# Antibody Fv variants against a Pedobacter glyoxalase-family protein

The target was a glyoxalase/fosfomycin resistance/dioxygenase domain-containing protein from Pedobacter.

Target sequence: MNNYKDQHTTLPYLMLENAIEFIEFAKIVFNAETKSLNIASDNRTVLSAEIKVGHSMLLLSEAADKYGKAVGNFFIYVGDADETFQRAIFHGSFVVTEVADMDYGRCGGIQDPFGNTWWLTSTT

Starting Fv: VH: QVQLVQSGAEVKKPGASVKVSCKASGYTFTRYSMHWVRQAPGQGLEWMGYINLINGRAKYNEKFKGKATMTSDTSASTAYMELSSLRSDDTAVYYCARHDLFSNITEDYWGQGTTVTVSS VL: DIVMTQSPSTLSASVGDRVTITCKASQSISDYLAWYQQKPGKAPKLLISDATSLQSGVPSRFSGSGSGTEFTLTISSLQPDDFATYFCQQGYGQTYTFGQGTKLEIK

Computed backbone of the complex, before any changes:
């Protein structure tokens, strides 16, 4: 059995306010899969989590006080940028850049409710 | 039980401001957006905007930018909508309605409405 | 802005009738459409989300259909409680605009 940690030296690590809700958002919008989840006794505070988004892994935890803006700025390949964009907006994201045709595909940008920016691209 | 209870009717003169409140109970306030919708007498429903209650950020219908300000107080589970520089055509019923950010369901619960009357 | 156009504006019908209300979007909105019922002096009530999904507690005589630009609310057999105004709402993109409404009256 392969452990992704054994094969990688760098993983993106997010420190988010409302990290448990971010995991739900990622599942709904990006079809993310929870690989590990360590929650505090309050059944809400994410002490650590690993989620798979496409073929990539993200590490995250609930933010401490003034560290709550250790957010990401991601380029993500998706099957349909228009559909993912609309789903992200419906589930609470804000527009950064409308989806438009570019040389390399359909591209748009959203900021999720947790402060991360996602640059969506599809080639179909 | 989910409830959205709005503040009472207001009568205002042109040029005044009004702040409508919407107190939520029976659910986790910060998993939702709060939408504001107006209905002028004898007219249809007009979407004004929403506030995302996770982060306090609002999106406005362009028609209401500079006119409406949407805010929230998470500790009181209350959303607010303020109208400035009131005119007679701002006379309407104003509704709050919640939107679950983690489902495909739209505005499933609505406040009772707040009548704002603007007359000289 | 996405404009939602309902037809008809007013519809007269009798108890037991089958009625159809149409909502047309100015651009494709996929299935991001909801239907609401509103009675005089009351807040709107959600009937249908994502074009076809019936809200819990809504009678099965209500159904929604369509995708893209054209959508239909059908009431298969009108009951006295169904005389009201009906609104569609799009939830596509950045705004949540309503149709102008259809008033369903007793004839």

Numbering runs sequentially along each chain. H: and L: mark the binder's heavy and light chains, and target residues have no prefix. All structures and binding effects here were computed, not measured.

The starting Fv covered two helical patches, one bearing E21, E24, F25 and I28 and the other Q86, F90 and H91. It also reached strand residues F94, V95 and Q111 and loop residues G92, P113 and F114. Each mutant was built on and compared with the parent, the best design so far, and its substitutions were kept only if it became the new parent.

## 1. H:N52→V + H:N104→E

H:N52, in CDR-H2, lay against F94 and hydrogen-bonded to the G92 backbone, while H:N104, in CDR-H3, hydrogen-bonded to H91. The mutant was predicted to bind far more tightly and became the parent.

The valine kept the F94 contact, and the glutamate rested on I28. H:I54, H:L101 and H:F102 gained contacts, although the H:R31–E24 salt bridge was among those lost. A nonpolar side chain may have suited the F94 ring better, but neither substitution was tested alone.

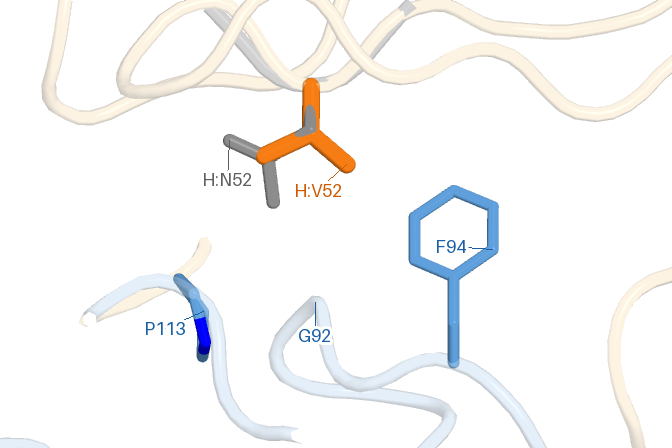
H:N52→V, with the old side chain in gray, the new one in orange, and target residues G92, F94 and P113 in blue. Only one of the repeated predictions is pictured each time, with dashes for its possible hydrogen bonds; some don't hold up in repeat predictions, and the text doesn't count them.

## 2. H:N55→I + L:Y96→M

H:N55 hydrogen-bonded to the P113 backbone, and L:Y96, in CDR-L3, leaned on F90. Replacing both was predicted to weaken binding greatly.

The complex could not be modelled reliably, so no contacts explained the result, although an isoleucine side chain cannot supply that hydrogen bond.

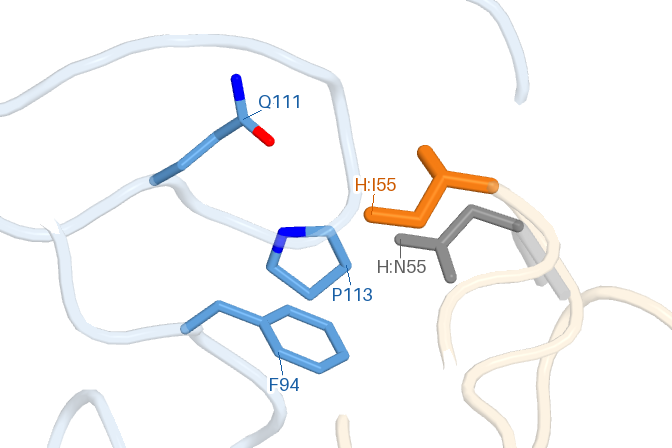
H:N55→I with F94, Q111 and P113.

## 3. L:D31→S + L:G91→S + L:Y96→R

L:D31 had no stable target contact, the L:G91 backbone hydrogen-bonded to Q86, and L:Y96 lay against F90. Predicted to bind more tightly, this mutant became the parent.

L:S91 now met F90, L:R96 only grazed it, and L:S31 stayed free of the target. The H:R31–E24 salt bridge returned, as did the H:Y50–F94 and H:F102–E24 contacts, while H:F102 left P113 and F114. Repacking around F90 may have seated the heavy chain better.

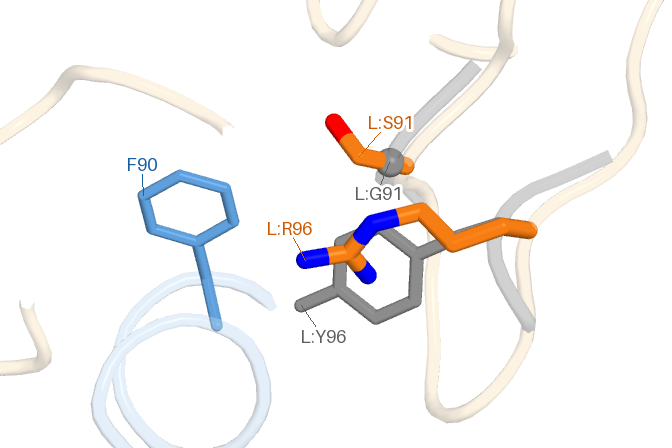
L:G91→S + L:Y96→R beside F90.

## 4. H:A58→R + H:H99→L + L:R96→N

H:H99 rested on F90, whereas H:A58 and L:R96 only brushed F94 and F90, respectively. The mutant was predicted to bind far more weakly.

H:L99 scarcely reached F90, L:N96 lost touch, and H:R58 remained marginal. H:L101 also lost its hold on H91 and G92, suggesting that CDR-H3 had shifted.

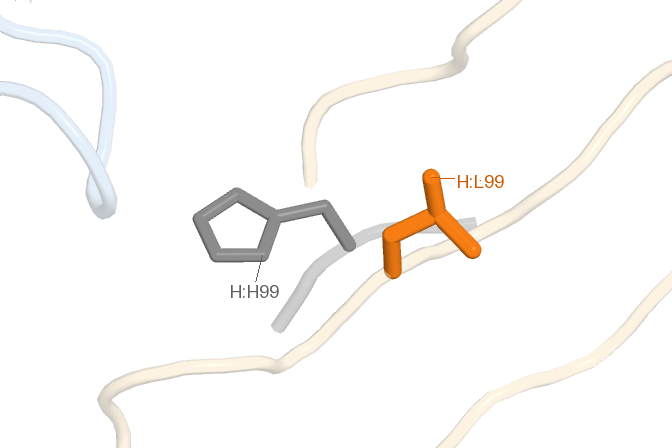
H:H99→L, with the old binder laid onto the new pose and no target residue near enough to draw.

## 5. H:S103→W + L:Y92→H

H:S103 lightly touched F90 and H91, and L:Y92 lay against Q86. Together the substitutions were predicted to weaken binding sharply.

The tryptophan made only glancing contacts despite its bulk, L:H92 stayed on Q86, and H:K59 left F94. These small changes did not explain so large an effect.

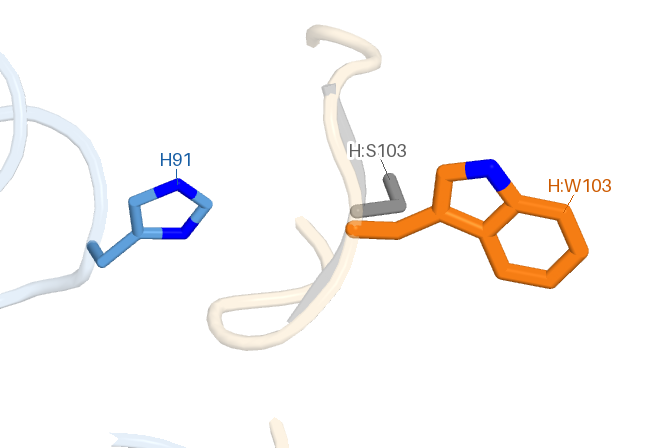
H:S103→W beside H91.

## 6. H:I54→Y + H:H99→I + L:Q94→F

H:I54 contacted N18 and E21, and H:H99 contacted F90. L:Q94 lay across I89, F94 and V95, hydrogen-bonding to the V95 backbone. This combination was predicted to bind much more weakly.

The Fv adopted a different pose, with H:Y54 at F85, Q86 and F90, L:F94 at G79, D80 and E83, and H:I99 off the target. The original arrangement probably could not accommodate all three changes.

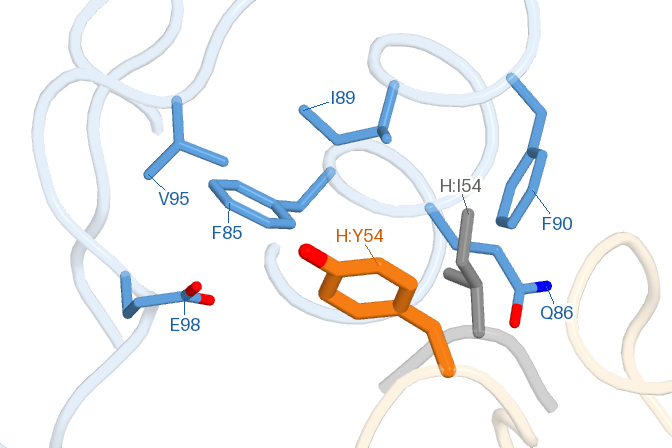
H:I54→Y near F85, Q86 and F90, with the old binder laid onto the new pose.

## 7. H:I54→V + H:L101→N

H:I54 touched N18 and E21. H:L101 sat against H91 and G92, with a backbone hydrogen bond to H91. The pair was predicted to weaken binding.

The shorter valine only skimmed N18 and P113, and H:N101 held H91 but lost G92. Reduced nonpolar packing was a likely cause.

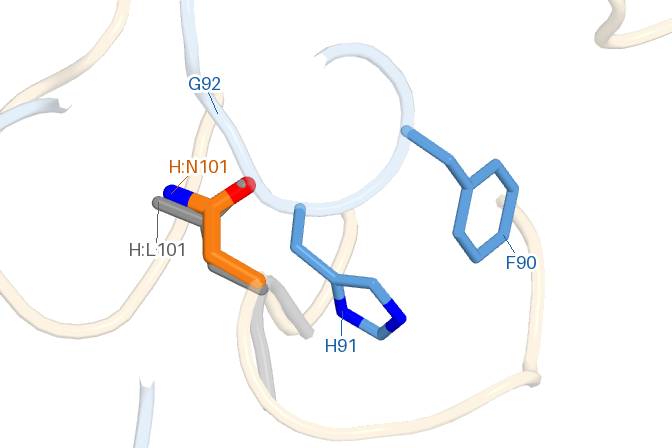
H:L101→N with F90, H91 and G92.

## 8. H:A58→I + L:Y32→E + L:G93→P

H:A58 grazed F94. L:Y32, in CDR-L1, covered Q86 and F90 and hydrogen-bonded to the R87 backbone, while the L:G93 backbone bonded to Q86. The mutant was predicted to bind far more weakly.

H:I58 stayed peripheral, and L:E32 hardly reached F90. L:P93, which lacks a backbone NH, touched Q86 and I89 without a hydrogen bond. L:S91 and L:Q94 also lost contacts, suggesting a broad loosening of the light chain's grip.

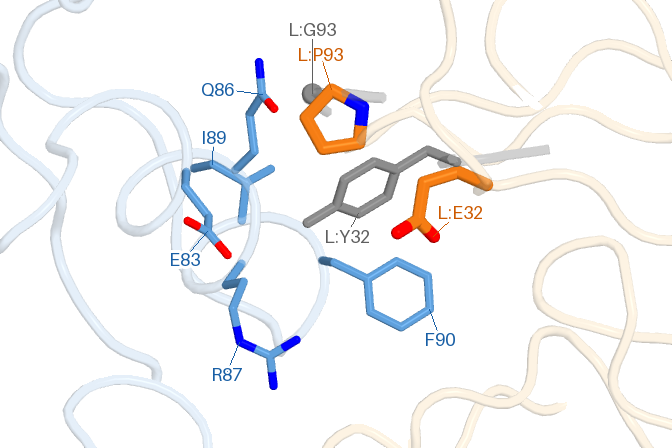
L:G93→P + L:Y32→E with Q86, R87, I89 and F90.

## 9. H:H99→L + H:S103→H + L:Y92→N

H:H99 leaned on F90, H:S103 brushed F90 and H91, and L:Y92 contacted Q86. These changes were predicted to weaken binding severely.

H:H103 hydrogen-bonded to E83, but H:L99 left the target and L:N92 only skimmed Q86. The H:R31–E24 and H:L101–H91 bonds also broke, and the new contacts apparently could not compensate.

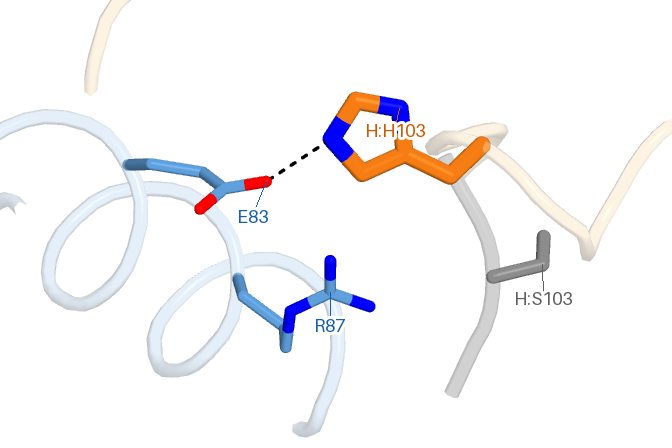
H:S103→H near E83 and R87, with the old binder laid onto the new pose.

## 10. H:I54→H + L:Q94→W

H:I54 met N18 and E21, while L:Q94 spanned I89, F94 and V95 and bonded to the V95 backbone. The resulting Fv was predicted to bind much more weakly.

H:H54 hydrogen-bonded to N18 and touched E17 and F114, but L:W94 retained only I89, and H:F102 left I28. Losing the glutamine's hold on the strand may have outweighed the gains.

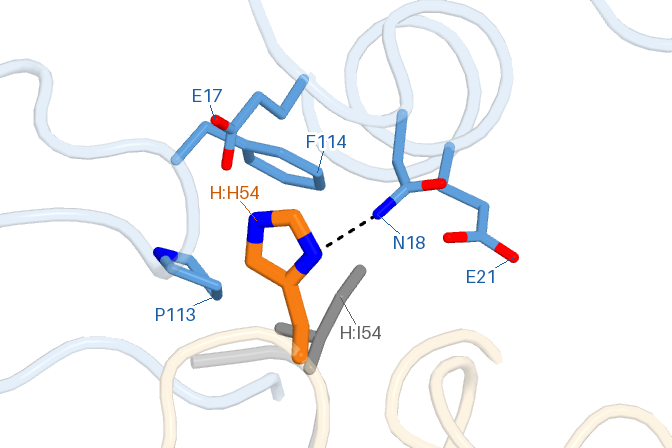
H:I54→H among E17, N18, E21, P113 and F114.

## 11. H:H99→R + H:E104→D

In the parent, H:H99 rested on F90 and H:E104 formed a salt bridge with R87. The mutant was predicted to bind more weakly.

The aspartate kept the bridge, and the arginine both contacted F90 and bonded to its backbone. However, H:Y50 and H:K59 left F94, and H:L101 left G92, so the altered side-chain lengths may have disturbed the fit elsewhere.

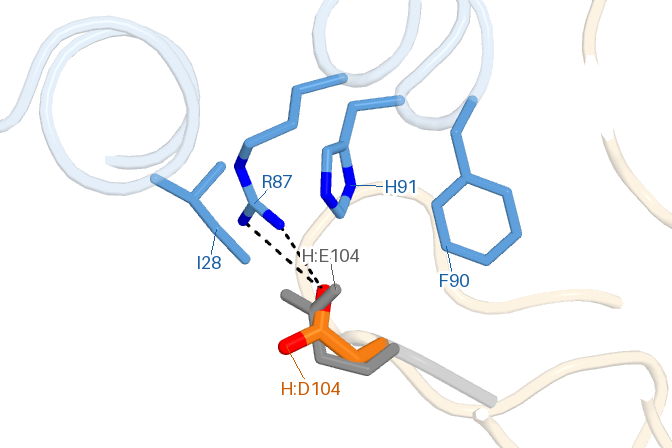
H:E104→D with I28, R87, F90 and H91.

## 12. H:N55→Y + H:E104→G + L:R96→F

H:N55 bonded to the P113 backbone, H:E104 paired with R87, and L:R96 grazed F90. Changing all three was predicted to weaken binding.

H:Y55 spread over F94, P113 and G115 and hydrogen-bonded to Q111, and L:F96 settled on F90. The added aromatic packing apparently did not repay the lost P113 bond, R87 bridge and L:G93–Q86 bond.

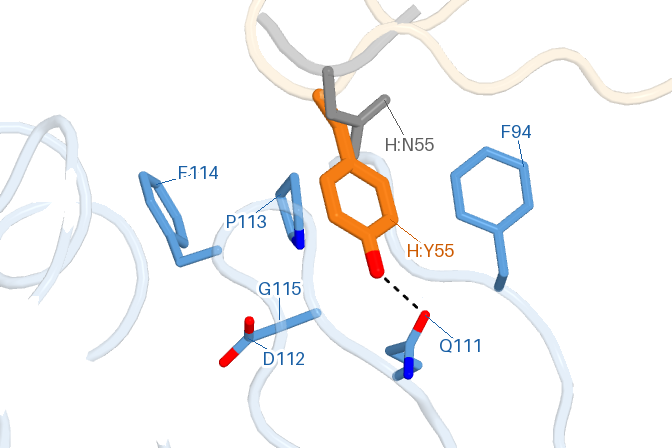
H:N55→Y with F94, Q111, P113 and G115.

## 13. H:H99→F + H:I105→T

H:H99 lay against F90, which H:I105 only brushed. This mutant was predicted to bind more weakly.

Neither new residue held a stable contact, the R87 bridge broke, and H:F102 moved from E24 and I28 toward P113 and F114. An aromatic ring at H:99 seemed insufficient, although the threonine may also have contributed.

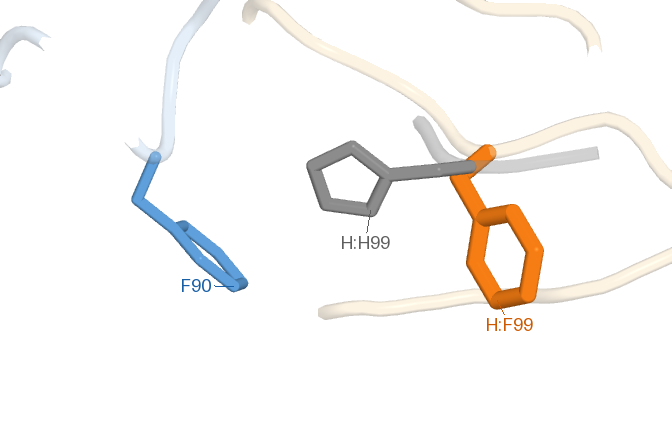
H:H99→F with F90.

## 14. H:N55→H + H:S103→N

H:N55 hydrogen-bonded to the P113 backbone, and H:S103 skimmed F90 and H91. The substitutions were predicted to weaken binding.

H:H55 touched P113 without bonding, H:N103 remained marginal, and H:K59 left F94. The missing hydrogen bond was a plausible cause.

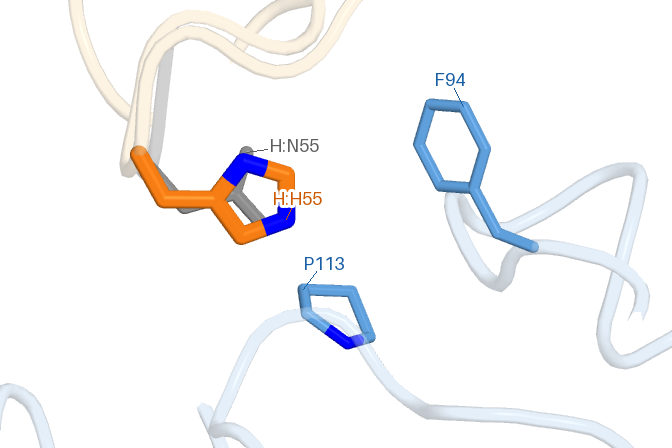
H:N55→H beside F94 and P113.

## 15. H:N55→F + H:F102→V

H:N55 bonded to the P113 backbone, while H:F102 covered E21, E24, F25 and I28. The mutant was predicted to bind far more weakly.

H:F55 traded that bond for contacts with F94, Q111 and G115. The valine reached only E24 and F25, and the salt bridges to E24 and R87 disappeared. Poorer coverage of the helix probably compounded the polar losses.

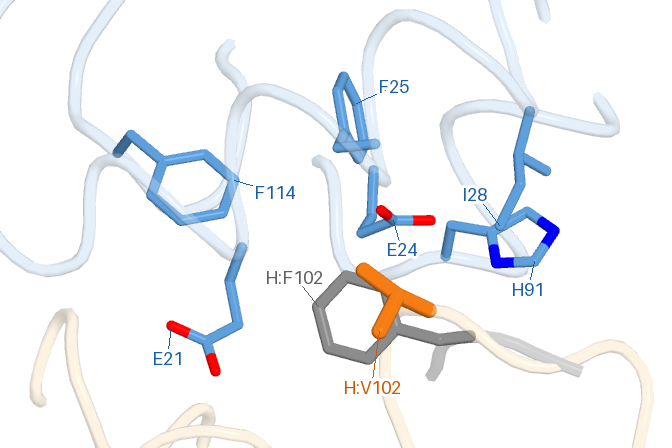
H:F102→V with E21, E24, F25 and I28.

## 16. H:R31→H + H:I105→T + L:T95→S

H:R31, in CDR-H1, formed a salt bridge with E24, H:I105 grazed F90, and L:T95 had no stable contact. Predicted binding was essentially unchanged, and the parent was retained.

H:H31 lay against E21 and hydrogen-bonded to it, perhaps offsetting the lost bridge. The other two positions remained peripheral.

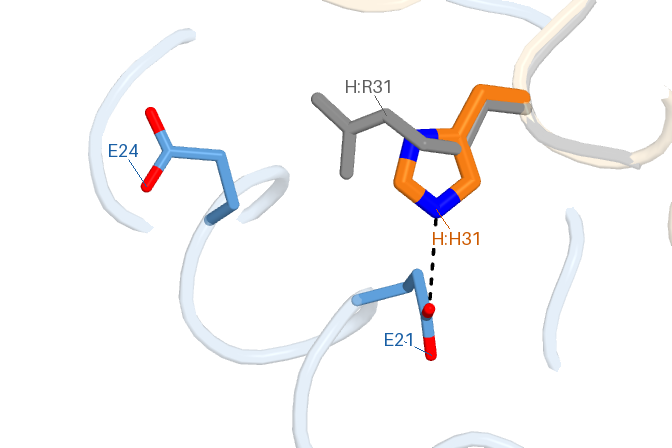
H:R31→H with E21 and E24.

## The best design and what the target favored

Mutant 3 was best overall, carrying H:N52→V + H:N104→E + L:D31→S + L:G91→S + L:Y96→R. Its interface was modelled with confidence, and it was predicted to bind far more tightly than the starting Fv.

Final Fv: VH: QVQLVQSGAEVKKPGASVKVSCKASGYTFTRYSMHWVRQAPGQGLEWMGYIVLINGRAKYNEKFKGKATMTSDTSASTAYMELSSLRSDDTAVYYCARHDLFSEITEDYWGQGTTVTVSS VL: DIVMTQSPSTLSASVGDRVTITCKASQSISSYLAWYQQKPGKAPKLLISDATSLQSGVPSRFSGSGSGTEFTLTISSLQPDDFATYFCQQSYGQTRTFGQGTKLEIK

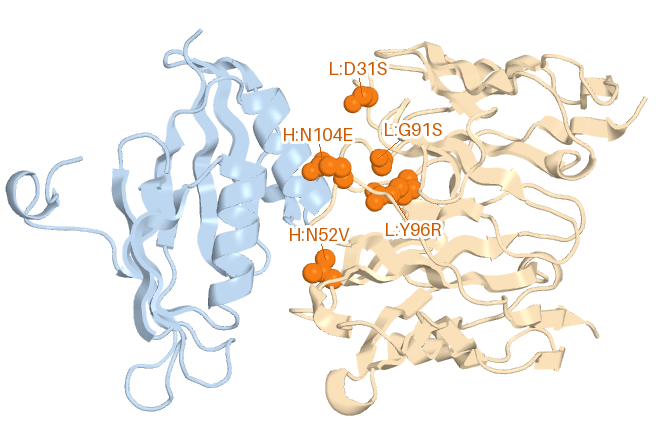
The final complex, with the target in pale blue, the binder in pale orange and side chains that differ from the start as orange spheres.

Because substitutions always came in groups, preferences at single positions remained inferences. The predictions favored close packing around the target's aromatic residues: H:H99, H:T106, L:Y32 and a small L:S91 around F90, and H:Y50, a nonpolar H:V52, H:R57 and H:K59 around F94. They also favored a large ring at H:102 for the F25–I28 patch, full-sized aliphatic side chains at H:54 and H:101, and tyrosine at L:92 against Q86.

The preferred polar contacts were amides at H:55 and L:94 bonding to the P113 and V95 backbones, glycine at L:93 bonding to Q86, and glutamate at H:104 near R87. H:31 appeared to accept either arginine or histidine.

Every mutant that replaced H:H99, H:N55, H:I54 or L:Q94, or enlarged H:S103, was predicted to bind more weakly. The predictions thus argued against disturbing the packing at F90 or trading hydrogen bonds to the target's backbone for extra aromatic bulk.